The target is a bacterial DUF427 domain-containing protein.

Target sequence: MKATWNGHTLAESDATEEVEGNQYFPPASVNRDFLEESDTQTTCPWKGEASYYHLTDGDERAEDAAWYYPAPKDAAAQIEDHVAFYGDHVEVSA

Starting binder sequence: SEELERALRELDRLGREAERGLREGASDEELEELVDRMLRVVMEAPDERALLDLYMSHKRRLRRILEEVAGEPGRISKEARARIVRKLFV

All structures and binding outcomes here are computed from modeled complexes, not measured.

Trial 1 introduces R86->H and V90->Y into the starting binder, the first baseline. R86, in helix 4, lies against target Y52 and D64; terminal V90 touches target Y52 and W67, its backbone hydrogen-bonding to K47 and Y69. Calculations indicate that the pair strongly disfavors complex formation. No reliable pose emerges, so the cause is unclear.

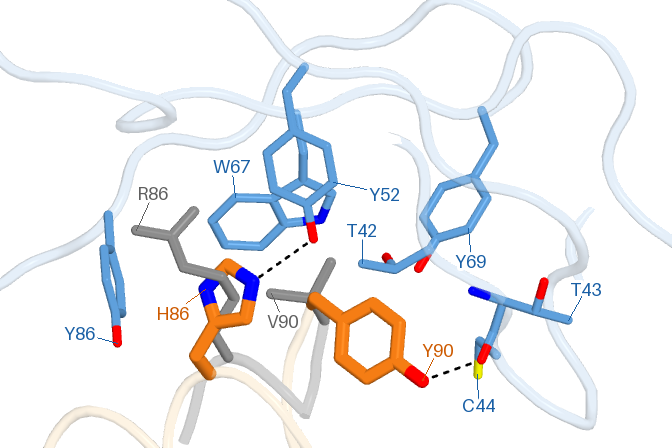
V90->Y and R86->H near target Y52, W67 and Y86, with old side chains gray, new ones orange and target residues blue. Only one of the repeated predictions is pictured each time, with dashes for its possible hydrogen bonds; the description keeps to bonds found in a majority of the models.

Trial 2 pairs E48->M, at a helix 3 position without steady target contact, with V90->H beside target Y52 and W67. Checked in silico, this looks like an upgrade, and it becomes the baseline. M48 meets target P45 and W46. H90 hydrogen-bonds to target Y52 and rests against W67 and Y86, its backbone bonding to Y24, W67 and Y69. Binder R63 loses its bond to the target E20 backbone. Either methionine's nonpolar contact or histidine's polar ring could explain the gain.

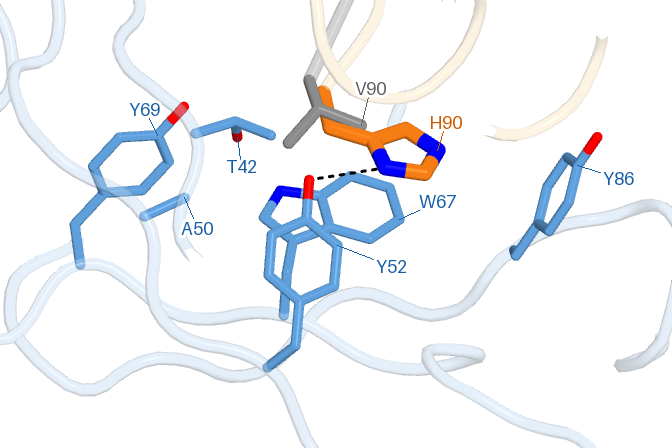
V90->H among target Y52, W67, Y69 and Y86.

Trial 3 makes M48->Q beside target P45 and W46, plus V85->L and F89->Y in helix 4, where V85 touches target Y86 and the F89 backbone bonds to target N22. Binding is expected to decrease relative to the baseline. L85 and Y89 preserve those contacts, but Q48 only grazes target P45 and K73. A polar amide may cover this patch poorly, although contacts also shift elsewhere.

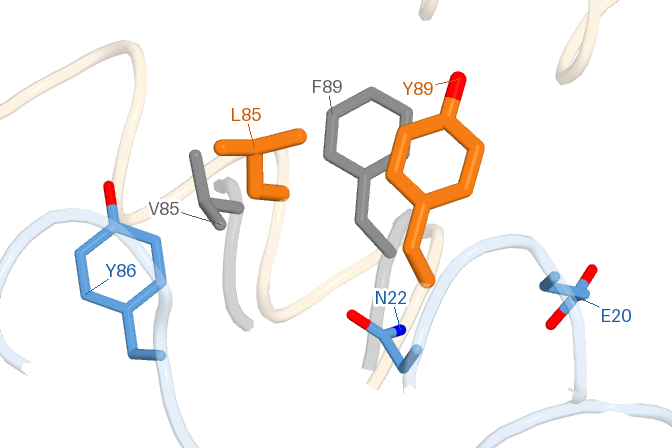
F89->Y and V85->L with target E20, N22 and Y86.

Trial 4 combines K59->E, V85->L and K87->S. K59, in helix 3, forms a salt bridge with target E20, V85 touches target Y86, and K87 brushes target T42 and T43. For this set, predicted binding gets much worse. The binder cannot be placed reliably, plausibly because E59 turns attraction to target E20 into repulsion.

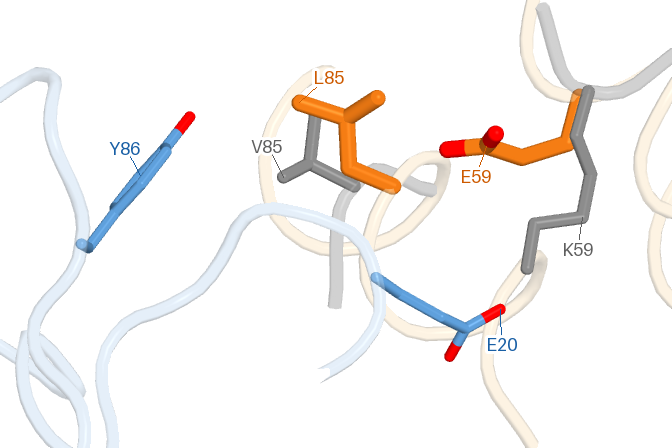
V85->L and K59->E overlaid on the baseline pose, with target E20 and Y86.

Trial 5 alters helix 3 with Y55->I, K59->L and R63->Q. Y55 lightly touches target P45, while K59 pairs with target E20 and R63 skims it. Versus the baseline, the variant is predicted to be a far weaker binder. Its pose is unresolved; leucine's inability to form the salt bridge may contribute.

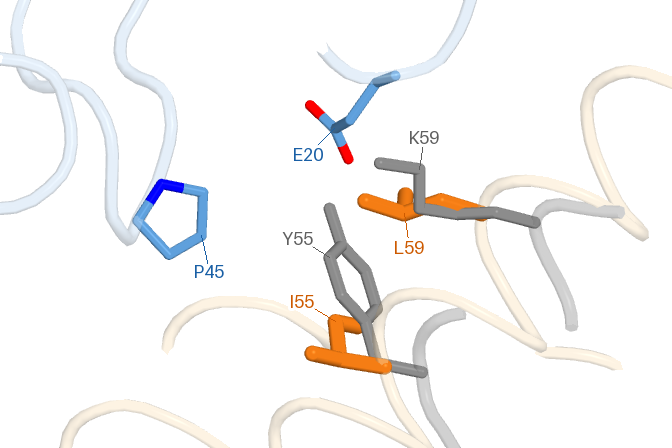
K59->L and Y55->I overlaid on the baseline pose, with target E20 and P45.

Trial 6 brings L39->I in helix 2 together with Y55->W and M56->F in helix 3. L39 rests on target P45, which Y55 hardly reaches, and M56 touches target E20 and W46. Calculations indicate that these mutations favor complex formation, and all three join the baseline. I39 and W55 both sit against target P45, and F56 against W46. Aromatic faces suit proline and tryptophan rings, which may explain the gain, though no mutation is isolated.

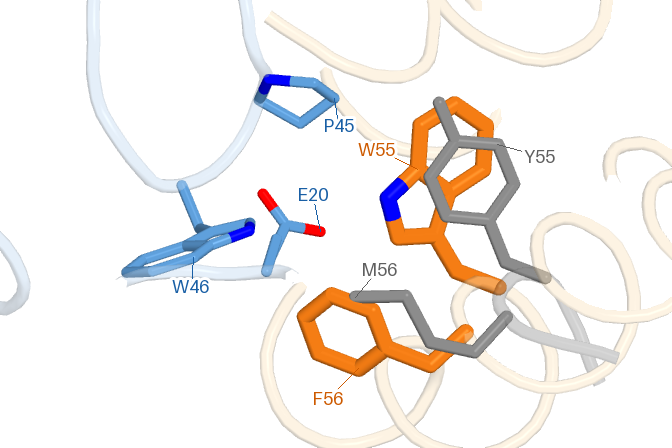
M56->F and Y55->W beside target E20, P45 and W46.

Trial 7 makes L31->M and L34->I at helix 2 positions lacking steady target contact. In silico, this looks like a wash, and the baseline stays. Neither new residue engages the target, so these conservative swaps probably leave the interface alone.

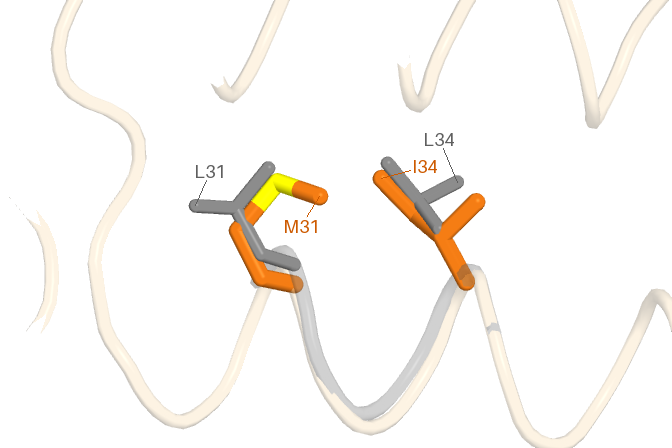
L31->M and L34->I, with no target residue near enough to draw.

Trial 8 combines M48->E, R86->F and F89->R. M48 covers target P45 and W46, R86 meets target Y52 and D64, and the F89 backbone bonds to target N22. Binding is expected to fall sharply below the baseline. No dependable pose results. Returning a charge to the nonpolar patch and removing one beside acidic target D64 are both possible costs.

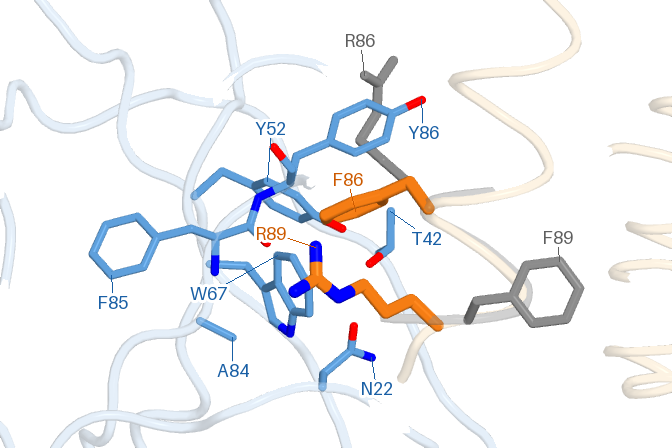
R86->F and F89->R overlaid on the baseline pose, with target N22, Y52, W67 and Y86.

Trial 9 reworks the binder's C-terminal end with R86->M, F89->L and H90->N. R86 contacts target Y52 and D64, F89 bonds to target N22, and the H90 side chain engages target Y52, W67 and Y86. Here, modeled binding gets much worse. Most contacts survive, and M86 adds target T40 and T42, but N90 loses target Y86 and binder K59 sits near the like-charged target K47. These differences may contribute, but do not clearly explain so large a drop.

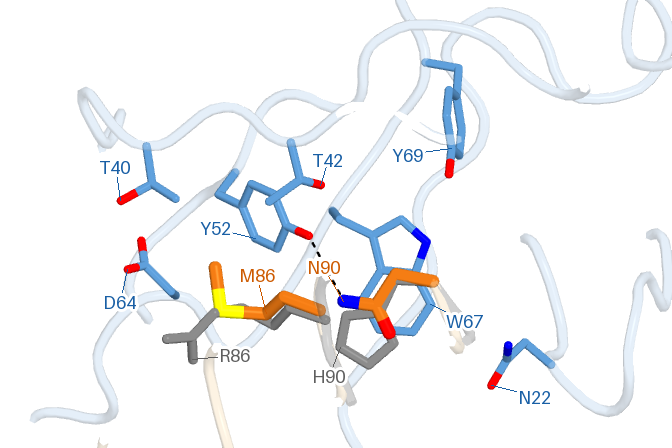
H90->N and R86->M with target T40, T42, Y52, D64 and W67.

Trial 10 tries M48->W, beside target P45 and W46, and A82->F, where the helix 4 alanine just reaches target Y86. Against the baseline, this is predicted to be the weaker binder. W48 keeps target W46 but loses P45. F82 contacts target D64 and Y86, while binder R86 gains a salt bridge to target D64 and binder R81 loses one to target D88. The bulkier rings may disturb the existing fit.

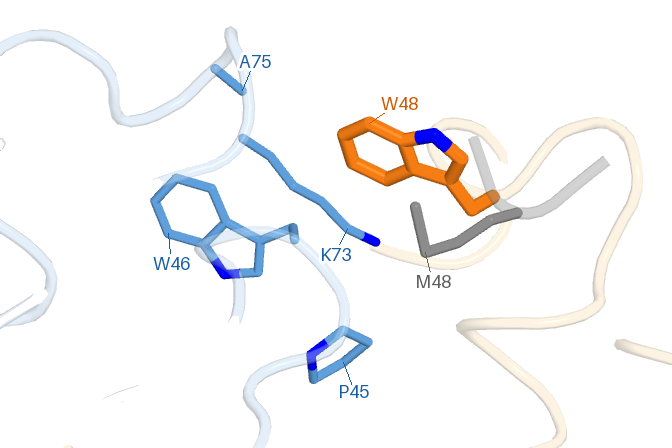
M48->W near target P45, W46, K73 and A75.

Trial 11 introduces I39->Q and F56->N, replacing residues that lie on target P45 and W46, respectively. Calculations indicate that the pair strongly disfavors complex formation. Q39 hydrogen-bonds to the target T43 backbone, N56 has no lasting contact, and binder W55 leaves target P45. The new bond apparently cannot repay the lost nonpolar packing.

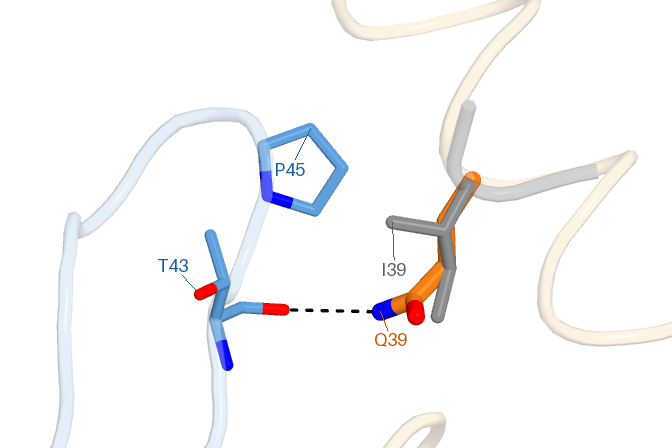
I39->Q beside target T43 and P45.

Trial 12 combines M43->A, F56->V and R86->W. M43, in helix 2, touches target T43 and P45; F56 meets target W46, and R86 target Y52 and D64. Checked in silico, this looks like a major downgrade. No trustworthy pose is found. The smaller residues may leave gaps, and tryptophan may fit poorly in place of flexible arginine.

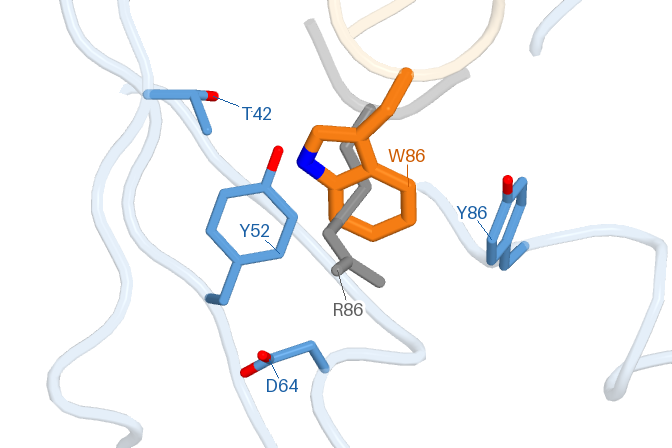
R86->W with target T42, Y52, D64 and Y86.

Trial 13 makes I39->L, F56->Y and K59->T, at positions contacting target P45, W46 and E20, respectively. Binding is expected to decrease greatly relative to the baseline. L39 still meets target P45, and Y56 hydrogen-bonds to target E20 and W46, but T59 makes no steady contact and binder W55 loses target P45. The hydroxyl's bonds seem a poor substitute for the missing salt bridge and packing.

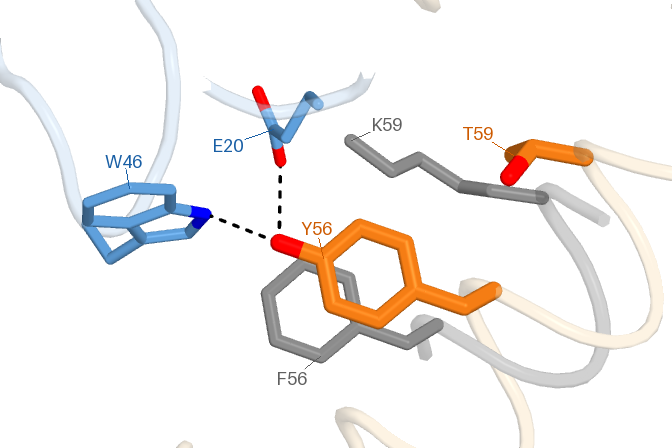
F56->Y and K59->T beside target E20 and W46.

Trial 14 pairs M43->A, next to target T43 and P45, with H90->N, among target Y52, W67 and Y86. For this pair, predicted binding gets worse. A43 retains only target P45, and N90 keeps the hydrogen bonds but again loses target Y86. Both side chains shrink, suggesting that surface coverage matters even when those bonds survive.

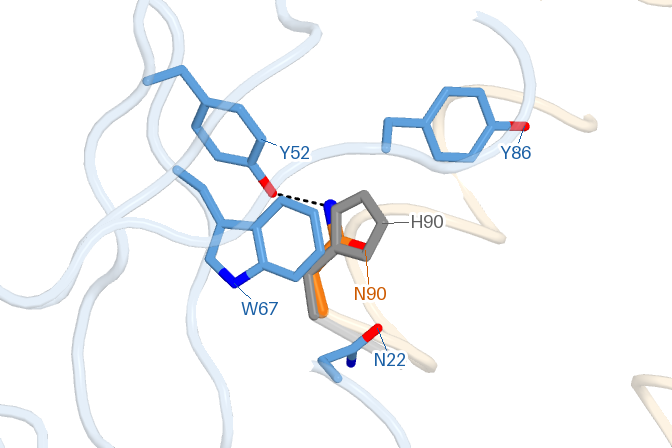
H90->N with target N22, Y52, W67 and Y86.

Trial 15 introduces L51->I, D53->P and V69->T, all at helix 3 positions without persistent target contact. Versus the baseline, the variant is predicted to be the stronger binder, and all three mutations are carried forward. None engages the target, but neighboring binder L52 now lies against target W46. Proline restricts the backbone and might adjust the early part of the helix, though the contacts do not establish a cause.

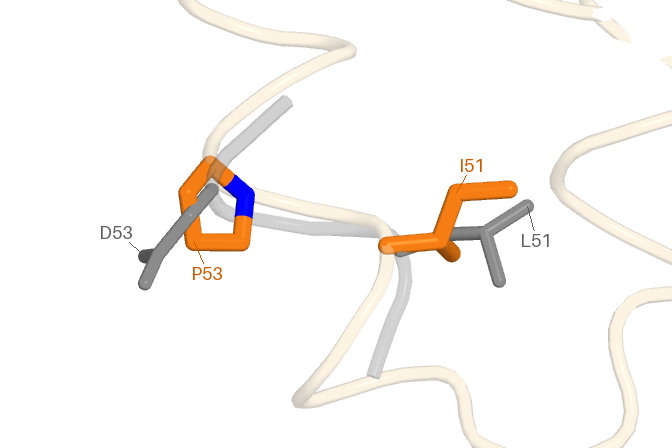
L51->I and D53->P, with no target residue near enough to draw.

Trial 16 combines P53->D, F56->E and V85->F. P53 has no steady target partner, F56 touches target W46, and V85 touches target Y86. Calculations indicate that the set disfavors complex formation. F85 keeps its contact, but E56 sits near target E20, and neither it nor binder L52 holds target W46. Repulsion between the acids and lost packing are likely contributors.

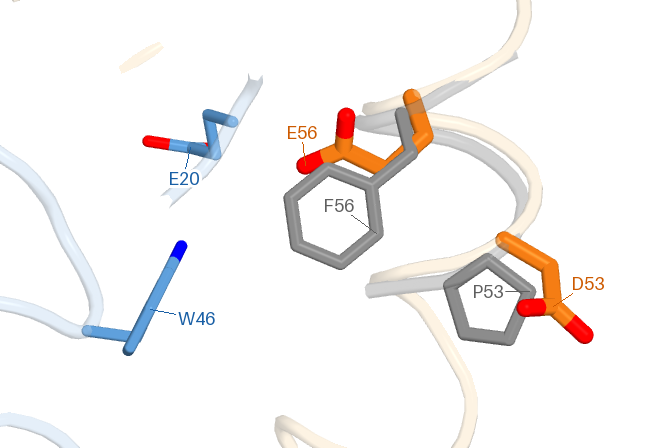
F56->E and P53->D with target E20 and W46.

Trial 17 makes K59->A and H90->R. K59 pairs with target E20; H90 engages target Y52, W67 and Y86, with backbone bonds to Y24, K47, W67 and Y69. In silico, this looks like a severe downgrade. The complex has no reliable pose. Alanine cannot form the salt bridge, and arginine may be too long for the aromatic site, but their effects cannot be separated.

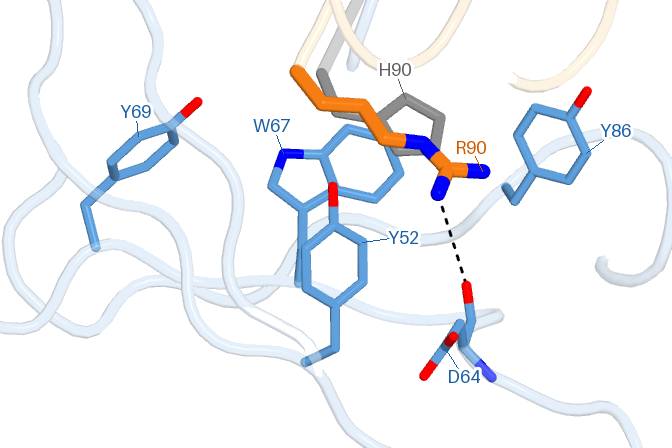
H90->R among target Y52, D64, W67, Y69 and Y86.

The best design comes from trial 15 and is predicted to bind far better than the start. It carries L39->I, E48->M, L51->I, D53->P, Y55->W, M56->F, V69->T and V90->H, and its interface is modeled with confidence.

Final binder sequence: SEELERALRELDRLGREAERGLREGASDEELEELVDRMIRVVMEAPDMRAILPLWFSHKRRLRRILEETAGEPGRISKEARARIVRKLFH

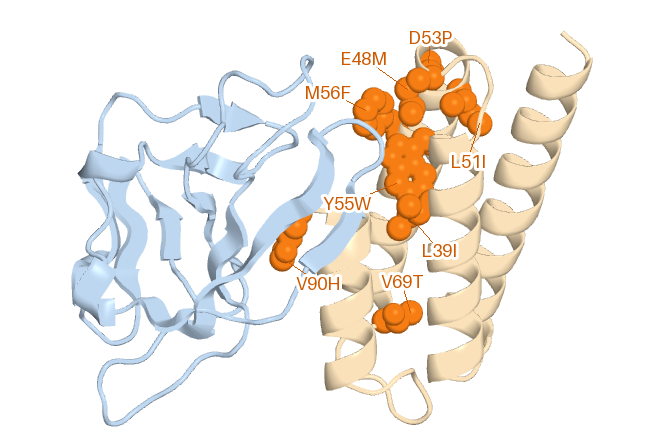
The final complex, with the target pale blue, the binder pale orange and side chains differing from the start as orange spheres.

The predictions favor a nonpolar cover over target P45 and W46. Binder I39, V42, M43, M48 and W55 surround the proline, while L52 and F56 meet the tryptophan. Aliphatic side chains and methionine suit this patch, with aromatic rings at 55 and 56. Beside it, binder K59 supplies a positive partner for target E20.

At the binder's C-terminal end, the predictions favor a hydrophobic residue at 85 against target Y86, arginine at 86 beside target Y52 and D64, and the F89 backbone bond to target N22. Histidine at 90 combines hydrogen bonding with ring packing.

They disfavor polar replacements at binder positions 39, 48 and 56, smaller residues at 43 and 90, and added bulk at 48 and 82 together. Every variant replacing binder K59 or R86 is predicted to bind far worse. Because mutations always come in groups, each single-position preference remains an inference.